# Side-chain replacements in a minibinder for a LuxR family regulator

The target is a LuxR family transcriptional regulator from Actinomycetes.

Target sequence: MEKISLTALARQHLDIARDGNGGRSAHTIFGGHEHALRQTLIALADGNELAEHESPGEATLQVLLGRVRLVAEQASWDGMAGDHLIIPSTRHSLKALADSVVLLTVVKQPAR

Starting binder: HLSREELEELKRILNEMLDILDTMQFNAKYLGMPEASATDAQRKLFAFLGNYSPEFKDNFYTEQMDILFEILRRVEKALQ

A model of the two together, with the target as the first chain:
């Protein structure tokens, strides 16, 4: 059983995102080829985004720091630290409205 | 001919390689963040594979993982 500090990782990855990695950083908290579950910590410096794409499966997003906007078709949601967003199965994008860190949880088919 | 210890080590290495490829595929395809496969080991693997574009398609990752899965299957059978 492993212990992981989301607070420490969030700060670390926000620093990485700011320091010339195109304003973005991602770190796999849990997952792998044998697992359906994948949890990815994503840091976005202010104004950066994940471009519109399809969801790989059922997904949720928890905001750990900052403020983000998820945009799908003609609807949008703003989330702040402590908020939990349900990600639509349709195409969507995510924009940081401030320096932000989110935890993305996805259930997908294992590669095997 | 490999000992049980050597087979267990090979199994561990194969699983690590598969996890790297799975993560690279997920970050590139589903997050649109190909740059996020960014541990030093992942960067070295990606650079080694780096003659392949995103247009090389999902088939590249799938093909590489299929080869590793077959080797892993044989290792797992030998450990039974």
């Amino acid at each position: 059983m492993e212990k992981i500090s989301l607070t420490a990782l969030a700060r670390q990855h926000l620093d990485i995102a700011r320091d010339g990695n195109g304003g973005r950083s991602a770190h796999t908290i849990f997952g792998g080829h044998e697992h359906a579950l994948r949890q990815t910590l994503i840091a976005l410096a202010d104004g950066n985004e994940l471009a519109e794409h399809e969801s790989p499966g059922e997904a949720t997003l928890q905001v750990l720091l900052g403020r983000v906007r998820l945009v799908a078709e003609q609807a949008s949601w703003d989330g702040m630290a402590g908020d939990h967003l349900i990600i639509p199965s349709t195409r969507h994008s995510l924009k940081a409205l401030a320096d932000s860190v989110v935890l993305l949880t996805v259930v997908k088919q294992p590669a095997r | 001919h490999l000992s049980r210890e050597e087979l267990e080590e090979l199994k561990r290495i194969l699983n690590e390689m598969l996890d790297i490829l799975d993560t690279m595929q997920f970050n590139a395809k589903y997050l649109g963040m190909p740059e996020a496969s960014a541990t030093d080991a992942q960067r070295k693997l990606f650079a080694f594979l780096g003659n392949y574009s995103p247009e090389f398609k999902d088939n590249f990752y799938t093909e590489q993982m299929d080869i590793l899965f077959e080797i892993l299957r044989r290792v797992e059978k030998a450990l039974q």

All structures here are models, and every binding outcome is predicted from them rather than measured.

## 1. D22N + M33E

Predicted affinity falls sharply. In the starting binder, our first baseline, D22 in helix 1 forms salt bridges with target R38 and K108, while loop residue M33 packs against target R24, S25, A26 and L50. The variant cannot be placed reliably. Removing one charge and adding another at a packing site could each contribute.

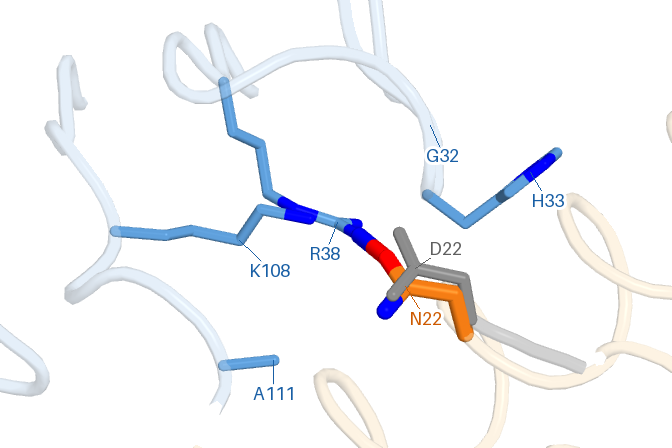
D22N near target H33, R38 and K108, with the old side chain gray, the new one orange and target residues blue. The close-ups each come from a single predicted structure, whose polar contacts are dashed; the text goes by what most predictions agree on, which may be fewer bonds.

## 2. E35A

This replacement is expected to reduce affinity. Binder loop residue E35 forms a salt bridge with target R24, whereas alanine makes no lasting contact. Neighboring binder A36 also leaves target A26, suggesting that the glutamate helps hold the loop in place.

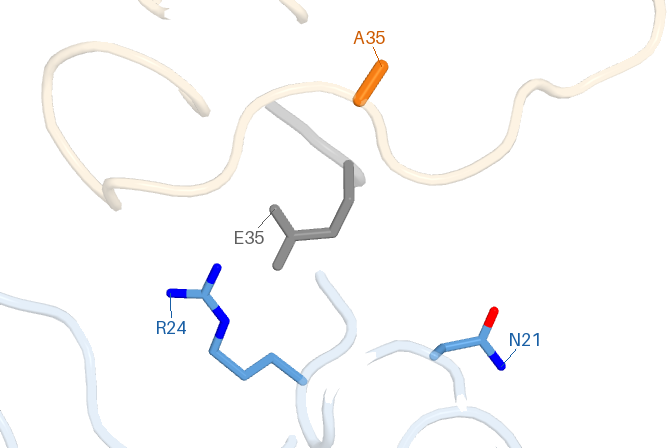
E35A with target N21 and R24.

## 3. F26Q + Y30T

The pair is predicted to be damaging. In helix 1, binder F26 lies against target R38, P56, L104 and V106; glutamine keeps only R38. Binder Y30 trades packing on target P56 and a backbone hydrogen bond to H53 for contact with I42, and the binder shifts. Smaller polar groups probably cover this largely nonpolar surface poorly.

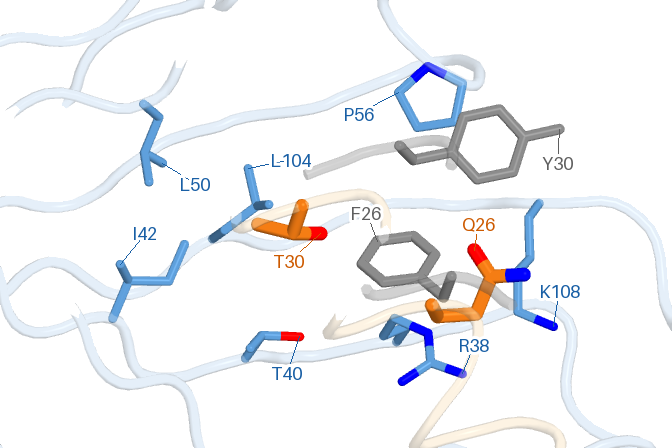
F26Q + Y30T among target R38, I42, P56 and L104.

## 4. D19H + F26Y

These replacements are expected to hurt. Binder D19, in helix 1, hydrogen-bonds to the side chain and backbone of target H33, but histidine only grazes target G31. Tyrosine at 26 retains only target R38, perhaps because its hydroxyl suits the nonpolar patch badly. Either change could be responsible.

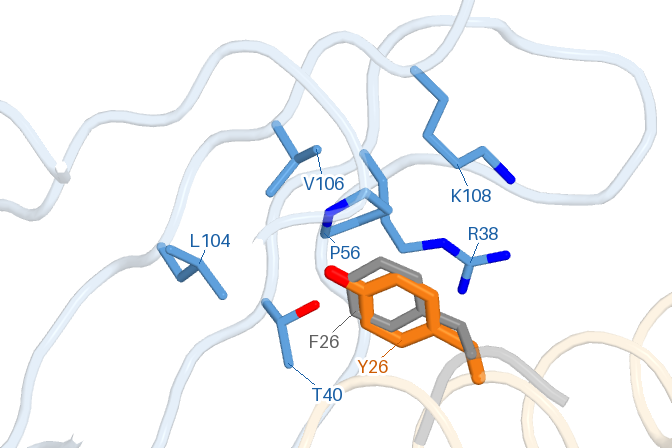
F26Y beside target R38, L104 and V106.

## 5. M65E

Predicted affinity falls. Binder M65 in helix 3 rests on target A111, and glutamate loses that contact. A methyl group offers a carboxylate no partner, which may explain the cost.

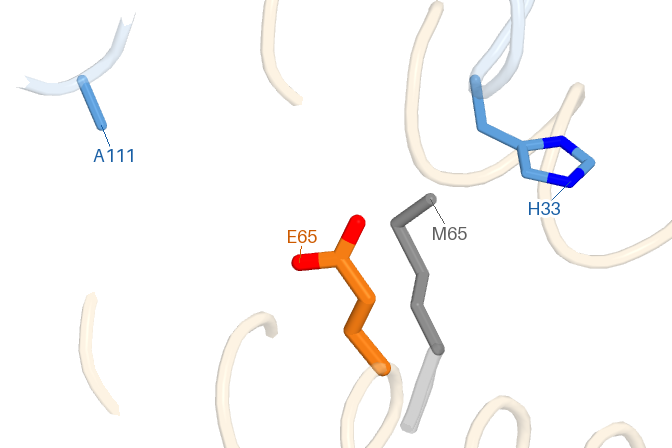
M65E near target H33 and A111.

## 6. L18F + L31A

Predicted affinity rises, and this variant becomes the baseline. Both positions lie in helix 1. Phenylalanine at 18 packs on target H33 as leucine did, while alanine at 31 gives up packing on target I42 and only brushes nearby residues.

The binder's loop contacts also change: E35 leaves target R24, lies against H27 and hydrogen-bonds to the side chain and backbone of T28. This arrangement may underlie the gain, but the variant does not separate the two replacements.

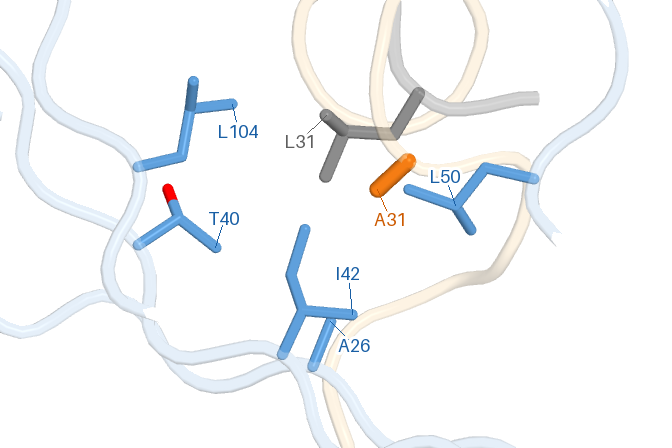
L31A with target A26, I42 and L50.

## 7. D66F

The replacement is predicted to be tolerated, with essentially unchanged affinity, and is not kept. Binder D66 in helix 3 only skims target R112, and phenylalanine finds no stable partner. The position appears peripheral.

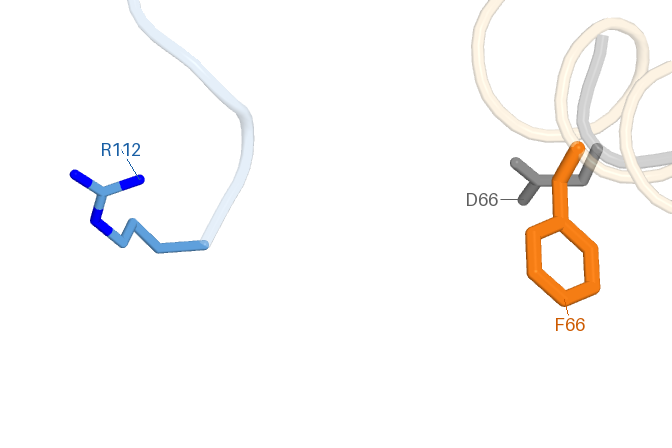
D66F near target R112.

## 8. A36M

This change is expected to reduce affinity greatly. Binder loop residue A36 makes a backbone-to-backbone hydrogen bond with target A26, on a strand. With methionine, no dependable binding arrangement emerges. Such close backbone pairing may leave little room for a long side chain.

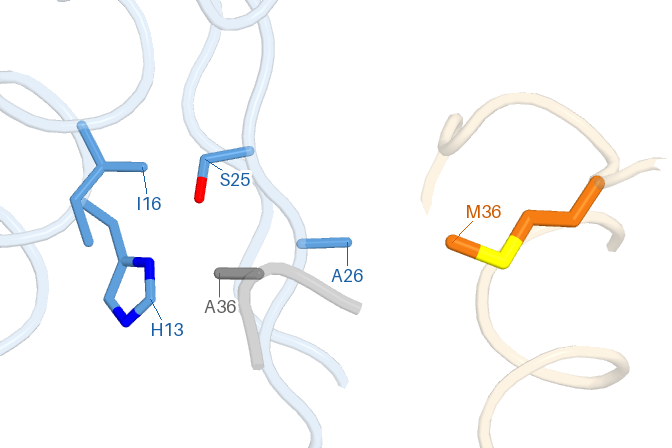
A36M laid onto the earlier design's pose, near target H13, I16, S25 and A26.

## 9. D22Q

Predicted affinity drops steeply. Glutamine still packs on target H33 and hydrogen-bonds to its backbone and to R38, but the aspartate's salt bridges with target R38 and K108 are gone. Neutral hydrogen bonds seem a poor substitute for a charge between two basic residues. This fits variant 1, although the added length may also matter here.

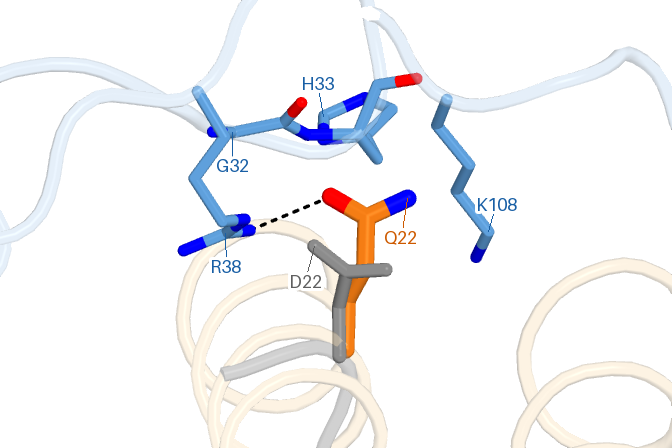
D22Q among target H33, R38 and K108.

## 10. F18L

Restoring leucine is expected to enhance affinity, giving a new baseline that differs from the start only by L31A. Either side chain packs on target H33. With leucine, however, binder D22 gains a hydrogen bond to that histidine's backbone, binder F69 packs against it, and binder M65 reaches target A111. The smaller residue may let helices 1 and 3 settle around the histidine.

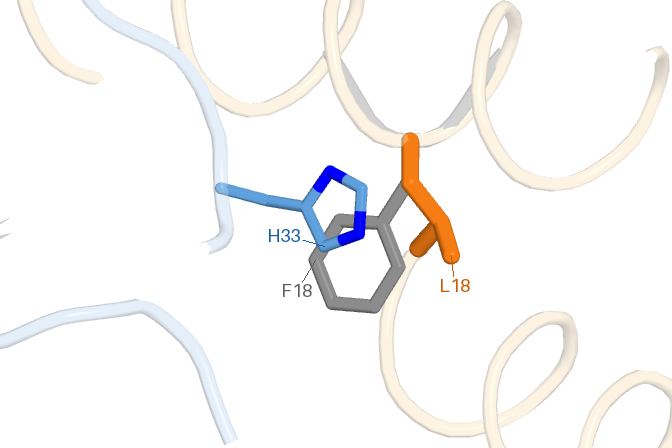
F18L against target H33.

## 11. D19S

Serine is expected to hurt. It keeps the hydrogen bond to the backbone of target H33 but loses the one to its side chain, and binder N15 stops packing there. Aspartate appears better able to engage both parts of the histidine, as variant 4 also suggests.

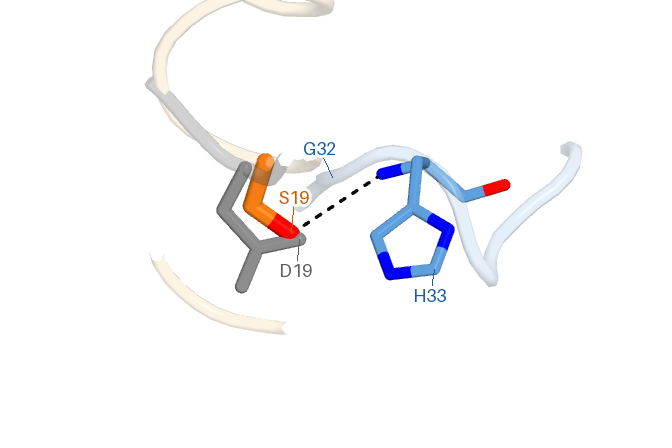
D19S beside target G32 and H33.

## 12. E35I

The replacement is predicted to be very damaging. Isoleucine cannot reproduce the glutamate's hydrogen bonds to target T28, and packing on target H27 and T28 disappears too. As with alanine, the likely problem is the loss of a polar anchor for the binder's loop.

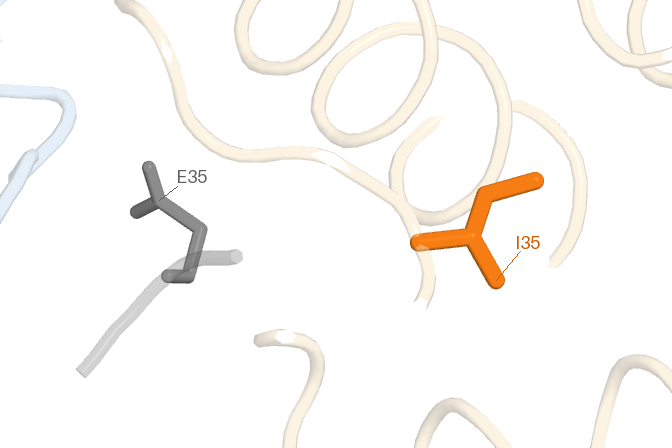
E35I, with the old binder laid onto the new pose and no target residue close enough to be drawn.

## 13. F26L + M33S

Predicted affinity falls a long way. Leucine at 26 keeps target R38 but loses L104 and V106, serine at 33 loses the methionine's packing along target R24 to A26, and the binder moves. Both replacements shrink a packing side chain, so the cost cannot be assigned to either alone.

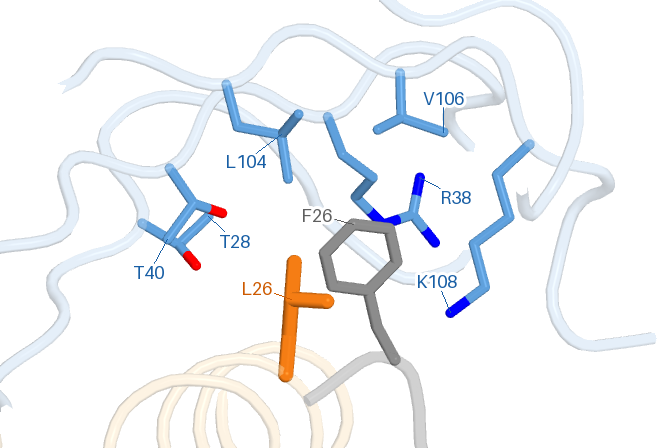
F26L with target R38, L104 and V106.

## 14. Y30V + E35M

Together these are expected to hurt badly. Valine at 30 leaves target P56 for H53, where it packs and makes a backbone hydrogen bond. Methionine at 35 loses the target T28 hydrogen bonds, and binder A36 no longer pairs with target A26. Variant 12 makes position 35 a plausible cause, though valine may contribute.

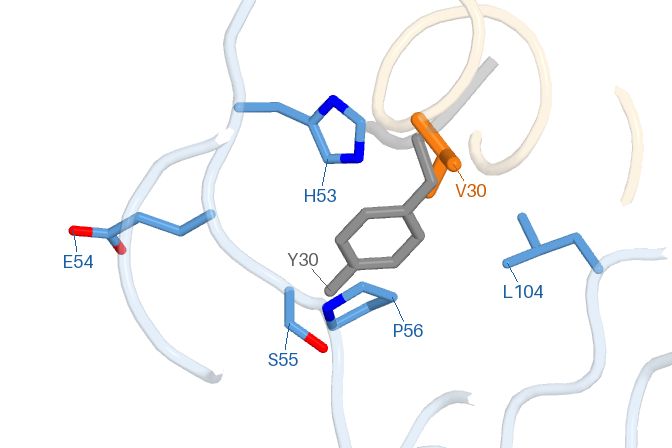
Y30V near target H53, E54 and P56.

## 15. N15R + M33K

A large fall in affinity is predicted. In helix 1, arginine at 15 still packs on target H33 but lacks the asparagine's hydrogen bond. Lysine at 33 bonds to the backbone of target N21 and stays against R24, while losing S25 and A26. A positive charge beside that arginine may be unfavorable, but the two effects are not separated.

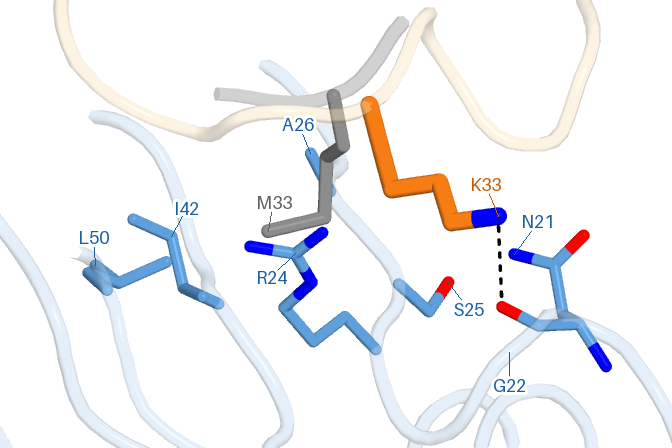
M33K near target N21, R24, S25 and A26.

## 16. M33L + M65E

The combination is expected to reduce affinity severely. Binder M33 had packed along target R24 to A26, and M65 on target A111; the variant has no trustworthy placement. M65E was already unfavorable on the starting baseline, so we cannot tell how much branched leucine adds to the loss.

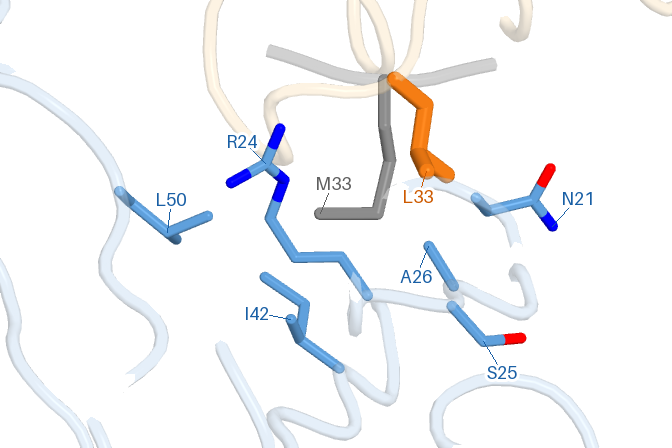
M33L with target R24, S25 and A26.

## 17. A31L + K57R

This pair is predicted to be advantageous and becomes the baseline. Leucine at 31 restores packing on target I42, which alanine only brushed. At binder position 57 in helix 3, neither lysine nor arginine holds a contact with the target. The restored packing may help, but this comparison cannot apportion the gain.

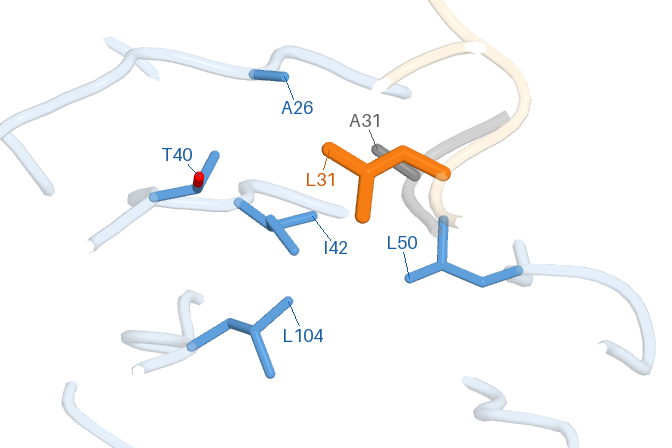
A31L among target A26, I42 and L50.

## What the predictions favor

Variant 17 is the best design overall, with a confidently modeled interface and much higher predicted affinity than the start.

Final binder: HLSREELEELKRILNEMLDILDTMQFNAKYLGMPEASATDAQRKLFAFLGNYSPEFRDNFYTEQMDILFEILRRVEKALQ

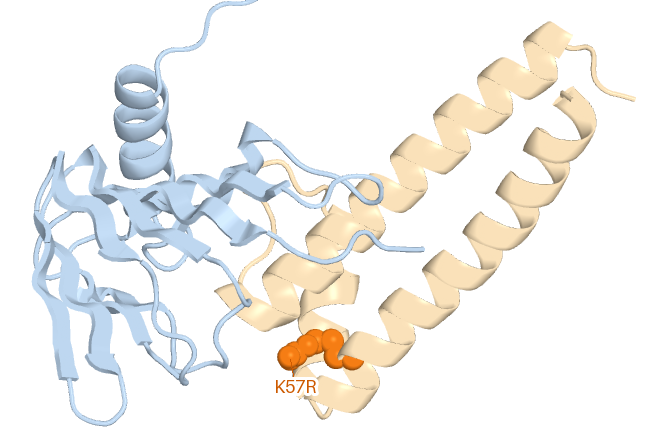
The final complex, with the target pale blue, the binder pale orange and the side chain that differs from the start as orange spheres.

Because positions 18 and 31 have reverted, K57R is the only net replacement. Its direct contacts do not explain the predicted gain. The final model does retain the pairing of binder E35 with target T28, but that first appeared without R57.

In helix 1, the predictions favor aspartate at 22, facing target R38 and K108, and aspartate at 19, bonding to target H33. Around that histidine, leucine is preferred to phenylalanine at 18, with binder N15 and F69 completing the contacts. Binder F26 covers target L104 and V106, and Y30 covers target P56; both seem worth keeping, though they were changed only in pairs. Position 31 accommodates alanine or leucine.

In the binder's loop, the predictions favor glutamate at 35 for hydrogen bonding and small alanine at 36 for backbone pairing. Methionine at 33 also appears preferable, again on evidence from paired replacements. In helix 3, arginine is favored at 57, and position 66 tolerates phenylalanine.

The changes to avoid are neutralizing binder position 22, shortening 19, making 35 nonpolar, enlarging 36 and placing glutamate at 65.